Shaping a nanobody against a HigB family toxin

Our target is a HigB family toxin from Cyanophyceae, the toxic partner in a type II toxin-antitoxin system, and our sequence may cover just one domain of it.

Here is the target: MELRRKAQLRKDAGKHGDTKKVIESWIEVIDNSDWNDITKVRETYPSADYVNGKTVFNIKGNSYRLITIIDYSLKLVVYVTFLTHADYDKYQF

The site spans several strands and the loops beside them. The strands offer hydrophobic residues, including Ile69, Leu76, Val78 and Val80, along with charged Arg4, Lys54 and Asp71. The loops contribute Arg5, Asn52, Gly53, Ser73, Leu74 and the tail ending in Phe93.

The binder is a nanobody of 114 residues, and it starts like this: DVQLQESGGGLVQAGGSLRLSCAASGSVSSFIIMGWWRQAPGKEREFVARINRKGKIYLADSVKGRFTISIDSAENTLALQMNRLKPEDTAVYYCFALDDDEYWGQGTQVTVSS

Predicted starting complex, target first:
């Protein structure tokens, strides 16, 4: 998959002192992935969820949510936003 | 700066059809994805349809076989053809476009009466 907006993801997640290693690991997984659908995403990330046209990843258990749009035919992952659990409860897709 | 403007909403009886249009101030070919989301009163915004720059179409299960999405490059518009409309399709319909940023229209009301 091609990941878009890596710099913005690093900036947003970097506001939290405990995210650097997990976000760089996530970026590496996306860059080396070749997913055809959400079922394939869930083989690597079992808690990944498709909600109202967006794909949501859990980061550091339930501490954070990483919101993306994935287009499987383009092999493209677009980073949208990075949220705490509390902010996710208020997020409008 | 991108601006999206929806049109074609209105009141229709169940079983009827409507065609929504979305005019873009930028070239529609510059977007990775364009689509439609809708929001009924008291509900969260929900996905309806999207089309990518290669012409691949994705539809919500609730509208498959009834709705069709297309891009008209000559008129620089996105369209949603809605057939066999049901009262549950009543919502404000929002045009959506994605390059690296998200863009949303202001919405057009669709009301389906029984």
């Amino acid at each position: 998959m091609e990941l878009r907006r890596k710099a913005q993801l690093r900036k947003d997640a970097g506001k939290h002192g405990d995210t650097k290693k997990v976000i760089e690991s996530w970026i590496e997984v996306i860059d080396n992935s070749d997913w055809n659908d959400i079922t394939k995403v869930r083989e690597t990330y079992p808690s990944a969820d498709y909600v109202n046209g967006k794909t949501v990843f859990n980061i550091k258990g339930n501490s954070y949510r990483l919101i993306t749009i994935i287009d499987y035919s383009l092999k493209l992952v677009v980073y949208v936003t990075f949220l705490t659990h509390a902010d996710y409860d208020k997020y409008q897709f | 700066d991108v601006q999206l403007q929806e049109s074609g909403g209105g009141l229709v009886q169940a079983g009827g059809s409507l065609r929504l249009s979305c005019a873009a101030s930028g070239s529609v070919s510059s977007f990775i994805i364009m689509g439609w989301w809708r929001q009924a009163p008291g509900k969260e915004r929900e996905f309806v349809a999207r089309i990518n720059r290669k012409g691949k179409i994705y539809l919500a299960d609730s509208v498959k076989g009834r709705f069709t999405i297309s891009i008209d490059s000559a008129e620089n518009t996105l369209a949603l053809q809605m057939n066999r409309l049901k009262p549950e399709d009543t919502a404000v319909y929002y045009c959506f476009a994605l390059d690296d940023d998200e863009y949303w229209g202001q919405g057009t009301q669709v009301t389906v009466s029984s």

We number each chain sequentially, without any antibody numbering scheme. The structures and binding effects we discuss are all predicted by computer, and none is measured in a laboratory. Every mutation is made in the binder, on the best design so far, and is judged against that design.

We begin in CDR3. Following F96Y, the complex shows improved predicted binding. The binder's Phe96 rests against the target's Ile69, and tyrosine does the same, keeping an aromatic ring on this hydrophobic side chain while adding a hydroxyl. No new contact appears to explain the gain. We carry Tyr96 forward.

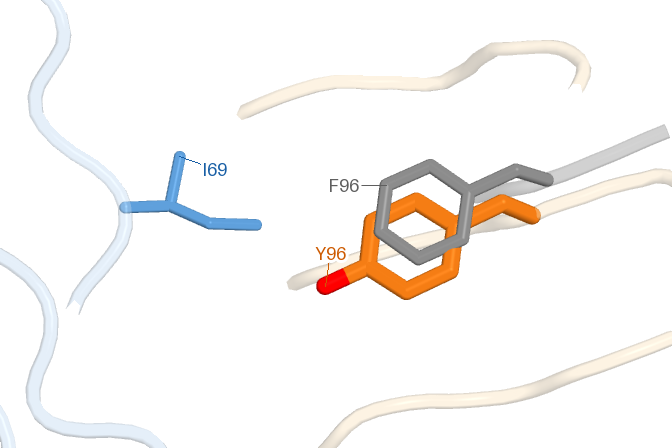
Here is F96Y beside the target's Ile69, with the old side chain in gray, the new one in orange and target residues in blue. Each close-up shows one of several predicted models, with close polar atoms joined by dashes; a bond that most other predictions lack is treated as absent in the text.

Relative to that design, Y58T in CDR2 makes the nanobody a better predicted binder. The binder's Tyr58 lies against the target's Asp71 and hydrogen bonds to both Asp71 and Ser73. Threonine gives all that up and only grazes the target's Tyr50. Meanwhile, the binder's Arg50 loses its salt bridge to Asp71 and gains a hydrogen bond to the backbone of the target's Gly53. Perhaps the smaller residue lets this region settle more comfortably, though the contacts alone would hardly suggest a gain. We keep Thr58, so the best design so far carries both mutations.

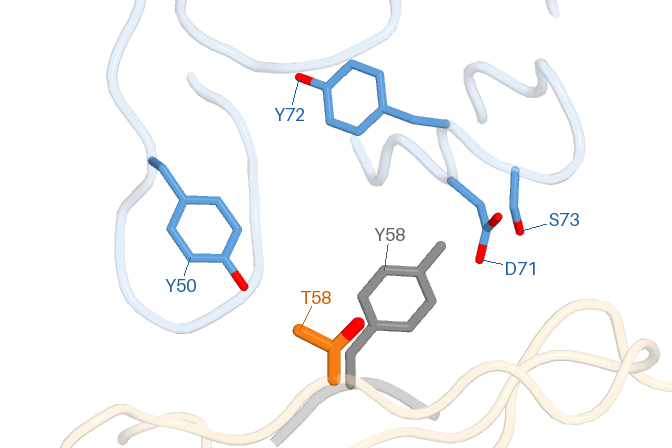
Y58T is shown with the target's Tyr50, Asp71, Tyr72 and Ser73.

Against the target, the I33V mutant in CDR1 is predicted to perform far worse than the best design so far. The binder's Ile33 is another residue that leans on the target's Ile69. Valine is just one carbon shorter, yet the modelled complex no longer has a reliable arrangement, so we have no new contacts to inspect. The likely lesson is that reach matters here as well as hydrophobic character. Ile33 stays.

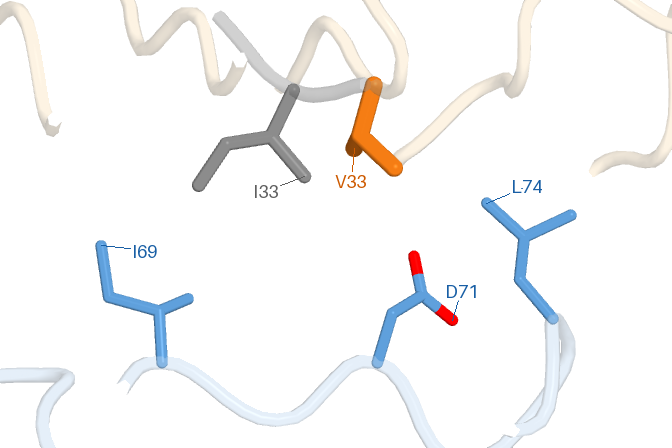
This view places I33V near the target's Ile69, Asp71 and Leu74.

Should we adopt D100Q in CDR3, the target is expected to be held far more weakly. The binder's Asp100 forms a salt bridge with the target's Arg4, lies against Arg5, and uses its own backbone to hydrogen bond to Arg5. Glutamine is polar, but longer and uncharged, and the mutant cannot be placed on the target with confidence. A negative charge seems well suited to these arginines, and we keep the aspartate.

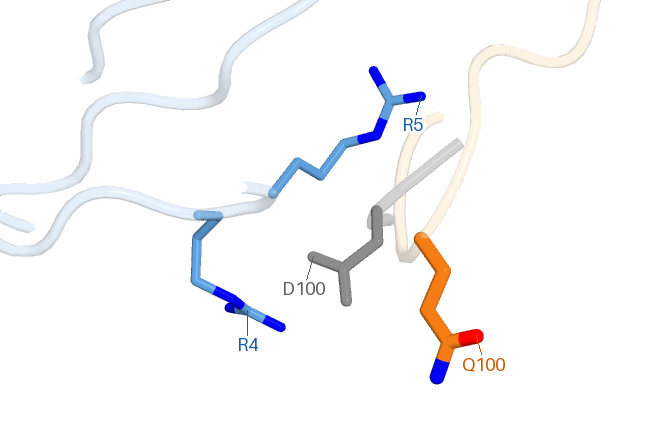
D100Q is laid onto the earlier design's pose, next to the target's Arg4 and Arg5.

For D100Y, at the same position, predicted affinity falls sharply. An aromatic ring can stack against arginine, so tyrosine is chemically plausible beside the target's Arg4 and Arg5. But it is bulky and cannot supply the salt bridge, and no convincing complex emerges. Stacking apparently does not stand in for the charge.

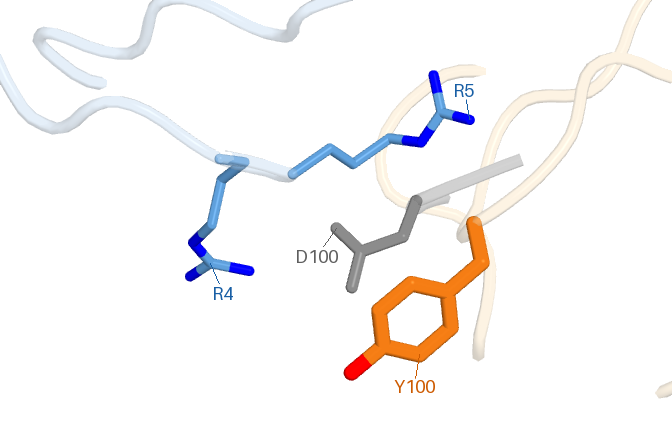
Here we see D100Y with the target's Arg4 and Arg5.

Following Y96D, back at the CDR3 position we began with, the complex shows severely impaired binding in the prediction. The binder's Tyr96 covers the target's Ile69, whereas aspartate offers a short, charged side chain, and the binding mode becomes uncertain. Burying a carboxylate beside a hydrocarbon costs it its surrounding water, which probably adds to the loss of the ring. We stay with tyrosine.

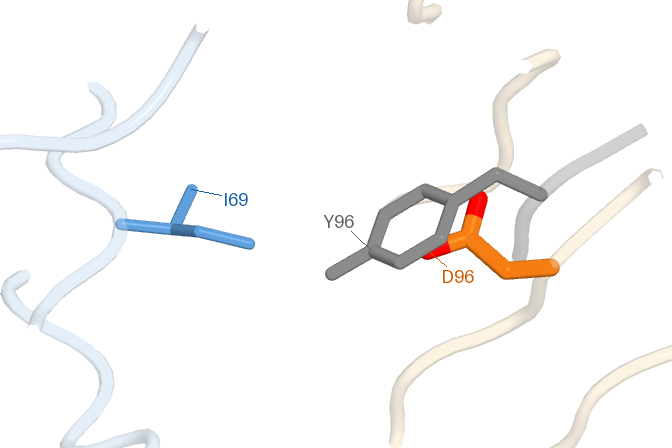
Y96D appears alongside the target's Ile69.

Compared with the best design so far, D101G in CDR3 gives a roughly equivalent predicted binder. The binder's Asp101 only brushes the target's Arg5, and glycine does likewise. The neighbouring Asp100 stops resting against Arg5, at no evident cost. So an aspartate near an arginine need not be doing much work. With nothing gained, we leave Asp101 in place.

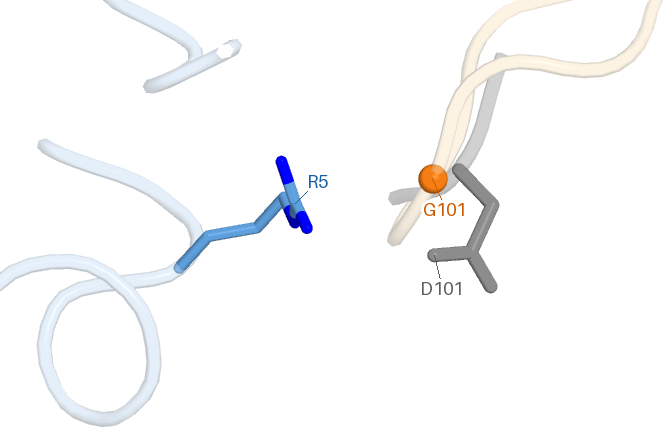
This close-up shows D101G and the target's Arg5.

Against the target, the Y96P mutant fares far worse in the model than the best design so far. Proline is largely nonpolar, but its small ring folds back onto the backbone and is unlikely to cover the target's Ile69 as the binder's tyrosine does. It also removes a backbone hydrogen bond donor and may distort the base of CDR3. The prediction finds no dependable way to seat this mutant, and we set it aside.

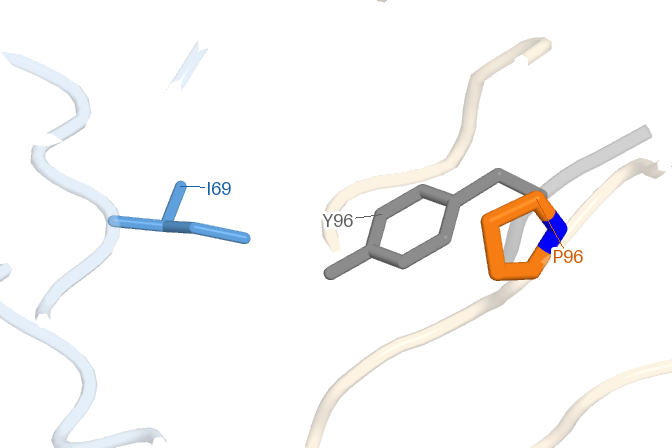
Y96P is drawn with the target's Ile69.

Should we adopt D101N, the target is predicted to be held about as tightly as before. Asparagine keeps the shape of the binder's aspartate, drops its charge, and makes the same glancing contact with the target's Arg5. Together with the glycine result, this suggests that neither the charge nor the side chain matters much at position 101. The best design so far is unchanged.

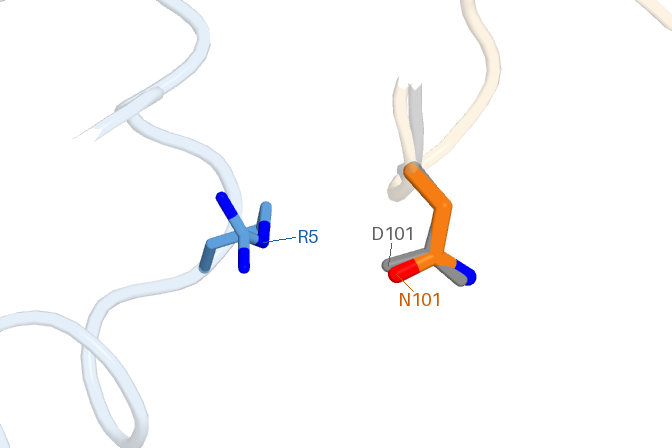
Here is D101N near the target's Arg5.

For D100G, one residue earlier, computed affinity drops steeply. Glycine could in principle keep the backbone hydrogen bond to the target's Arg5, but it has nothing to pair with Arg4, and it makes the loop more flexible. We get no trustworthy placement. Since a tiny residue fares badly just as the larger ones do, crowding alone is an unlikely explanation, and the missing charge is the common thread.

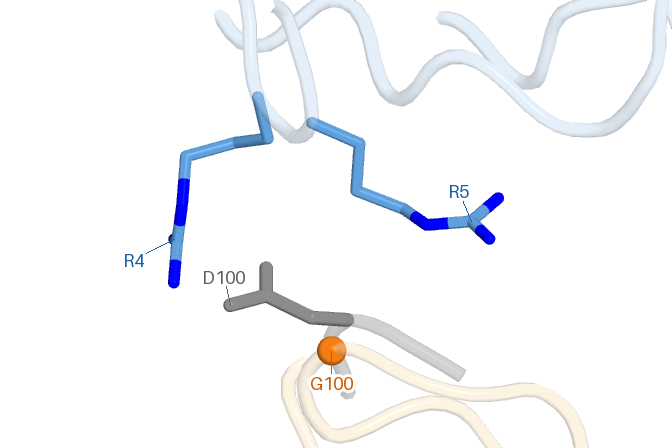
D100G is superimposed on the earlier design's pose, with the target's Arg4 and Arg5.

Following E102Q, also in CDR3, predicted binding is greatly impaired. The binder's Glu102 forms a salt bridge with the target's Lys54 and lies against Val80. Glutamine has nearly the same size and shape, yet it leaves the structure of the complex in doubt. That makes this a fairly clean test of charge, and we can infer that the pairing with the lysine matters. We retain Glu102.

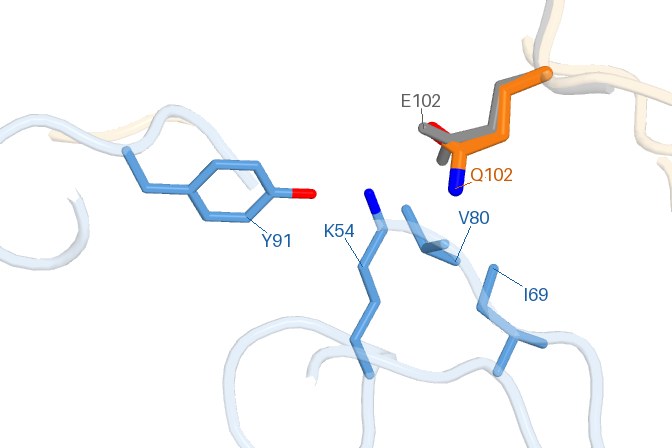
E102Q is laid onto the earlier design's pose, among the target's Lys54, Ile69, Val80 and Tyr91.

Relative to the best design so far, L98V in CDR3 makes a much poorer predicted binder. The binder's Leu98 nestles against both Ile69 and Val78 of the target. Valine is shorter and branches closer to the backbone, so it probably cannot span that patch, and no well-defined complex results. As at position 33, a conservative swap proves costly, and we keep the longer residue.

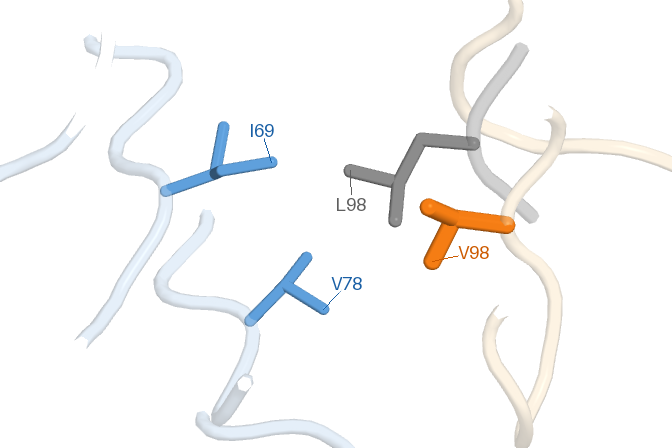
We see L98V together with the target's Ile69 and Val78.

Against the target, the Y96F mutant is predicted to perform far worse than the best design so far. This restores the binder's original phenylalanine, now with Thr58 present, so it isolates the tyrosine hydroxyl. The ring still meets the target's Ile69, and the visible losses lie elsewhere, in the binder's framework. There, Arg45 loses its hydrogen bond to the backbone of the target's Phe93, and Trp104 loses contact with that same residue. The hydroxyl may indirectly favor an arrangement that engages the target's tail, although the contacts do not show how. Tyr96 stays.

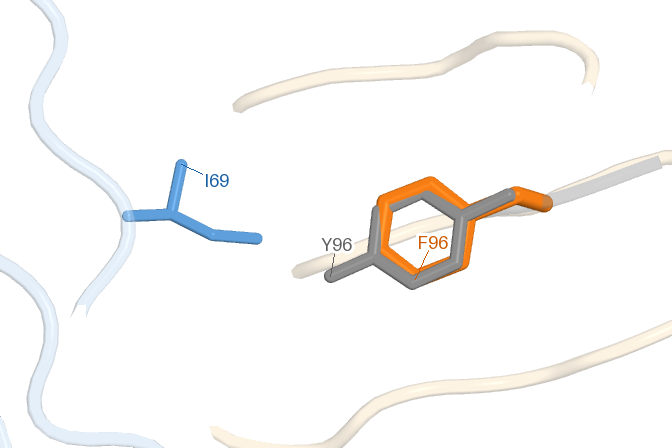
Y96F is shown next to the target's Ile69.

Should we adopt Y96R, the target is expected to be held much more weakly. Arginine has length to spare, but it replaces the binder's ring against the target's Ile69 with a flexible, positive side chain, in the neighbourhood of the target's positive Lys54. The model cannot settle on a complex. Neither sign of charge appears to suit this position, and we again keep tyrosine.

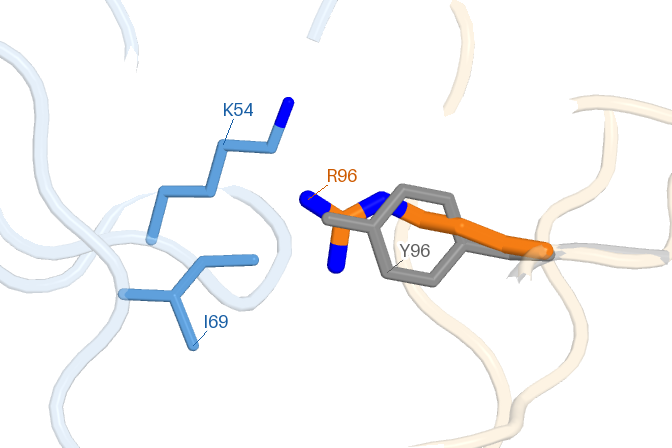
Y96R is overlaid on the earlier design's pose, with the target's Lys54 and Ile69.

For D100L, predicted affinity falls a long way. Leucine branches much as the binder's aspartate does and might lie along the hydrocarbon part of an arginine, but it cannot form the salt bridge to the target's Arg4. Its position on the target is left unresolved. Polar, aromatic, tiny and aliphatic replacements all fare badly here, and all lack the negative charge.

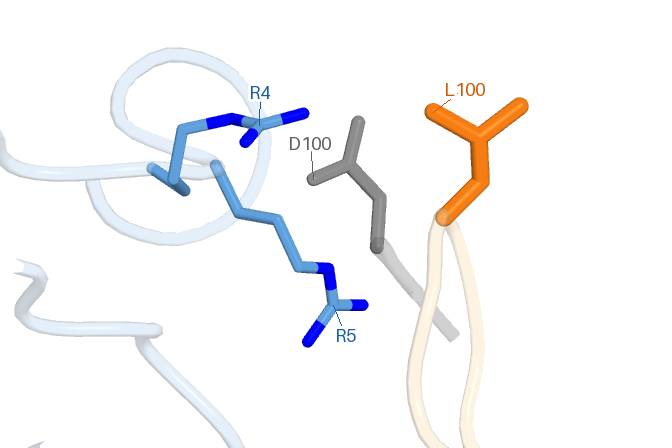
D100L is placed on the earlier design's pose, beside the target's Arg4 and Arg5.

Following I32S in CDR1, the modelled complex shows heavily impaired binding. The binder's Ile32 sits against the target's Leu76, a natural hydrophobic pairing. Serine is both smaller and polar, and it yields no credible binding arrangement. Either change could be responsible, and this mutant alone cannot separate them. We keep Ile32.

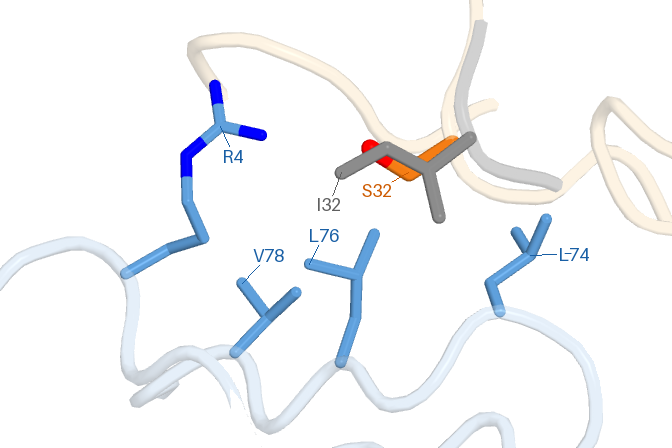
I32S is laid onto the earlier design's pose, near the target's Arg4, Leu74, Leu76 and Val78.

Compared with the best design so far, N52D in CDR2 makes a far poorer predicted binder. The binder's Asn52 hydrogen bonds to the target's Asp71 and Ser73, and fits against Asp71 and Leu74. Aspartate keeps the shape, but trades a hydrogen bond donor for a negative charge, which would probably be repelled by Asp71. The prediction cannot position this mutant reliably, and the asparagine stays.

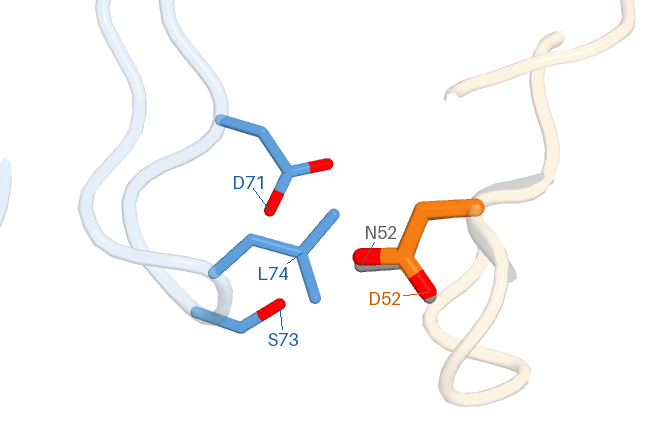
N52D is superimposed on the earlier design's pose, with the target's Asp71, Ser73 and Leu74.

Against the target, the L98P mutant does far worse in the prediction than the best design so far. Proline lacks the reach that the binder's leucine uses to meet the target's Ile69 and Val78, and it constrains the CDR3 backbone. No stable picture of the complex emerges. Like valine, it probably leaves this hydrophobic patch poorly covered, so we retain leucine.

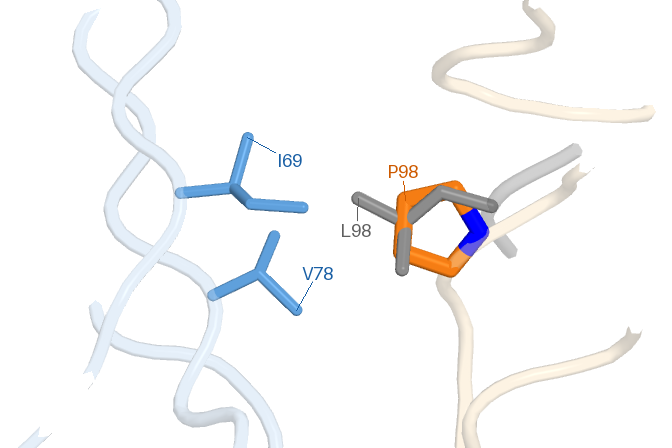
This view shows L98P with the target's Ile69 and Val78.

Should we adopt I32A, the target is predicted to be held far more weakly. Alanine is nonpolar, but offers only a methyl group where the binder's isoleucine reaches the target's Leu76, and the binding mode is again unclear. Because alanine and serine both do badly, lost bulk is a simpler explanation than added polarity. Ile32 remains.

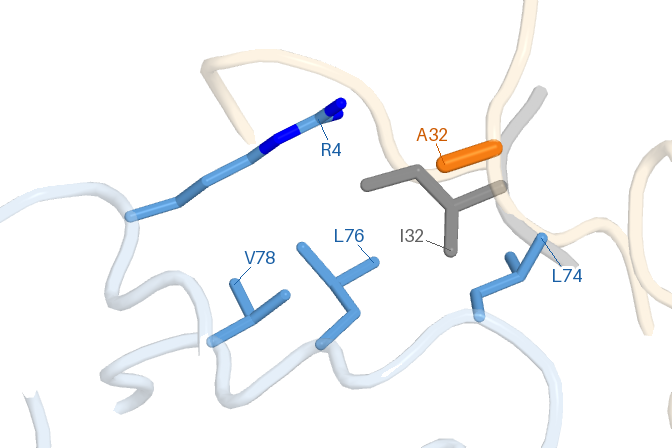
I32A is drawn with the target's Arg4, Leu74, Leu76 and Val78.

The best design overall, then, carries F96Y and Y58T. It is predicted to bind far better than the starting nanobody, although confidence in its modelled interface is only moderate.

Here is its sequence: DVQLQESGGGLVQAGGSLRLSCAASGSVSSFIIMGWWRQAPGKEREFVARINRKGKITLADSVKGRFTISIDSAENTLALQMNRLKPEDTAVYYCYALDDDEYWGQGTQVTVSS

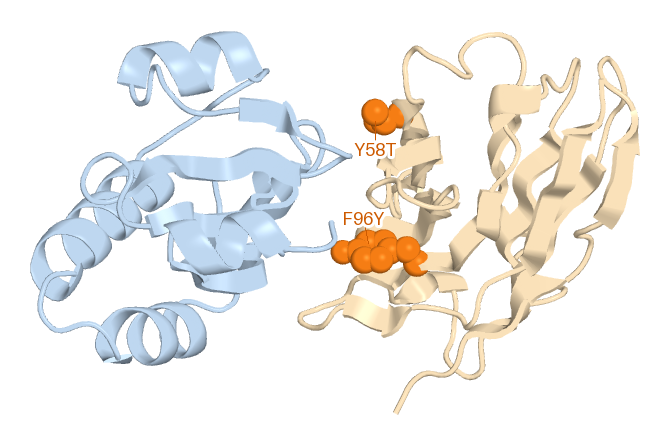
The whole final complex shows the target in pale blue and the binder in pale orange, with the side chains that differ from the start as orange spheres.

So what does this target want from a binder? The predictions favor full-sized hydrophobic side chains over its strands: the binder's Ile32 against Leu76, Ile33 against Ile69, and Leu98 across Ile69 and Val78. At binder position 96 they favor tyrosine specifically, over even phenylalanine. Around that patch they favor complementary charge, with the binder's Asp100 meeting the target's Arg4 and Glu102 meeting the target's Lys54, while the target's Asp71 is better matched by the binder's neutral, hydrogen-bonding Asn52 than by another acid.

They also favor threonine over tyrosine at binder position 58, despite the lost hydrogen bonds, and they tolerate change at 101. The binder's framework takes part too, with Trp37, Arg45 and Phe47 at the target's Asn52 loop, and Gln39, Arg45 and Trp104 at its tail, though no mutation tests these directly. What the predictions tell us to avoid is shortening the hydrophobic side chains, neutralizing the binder's Asp100 or Glu102, putting proline at 96 or 98, and introducing a charge at 96 or a negative one at 52.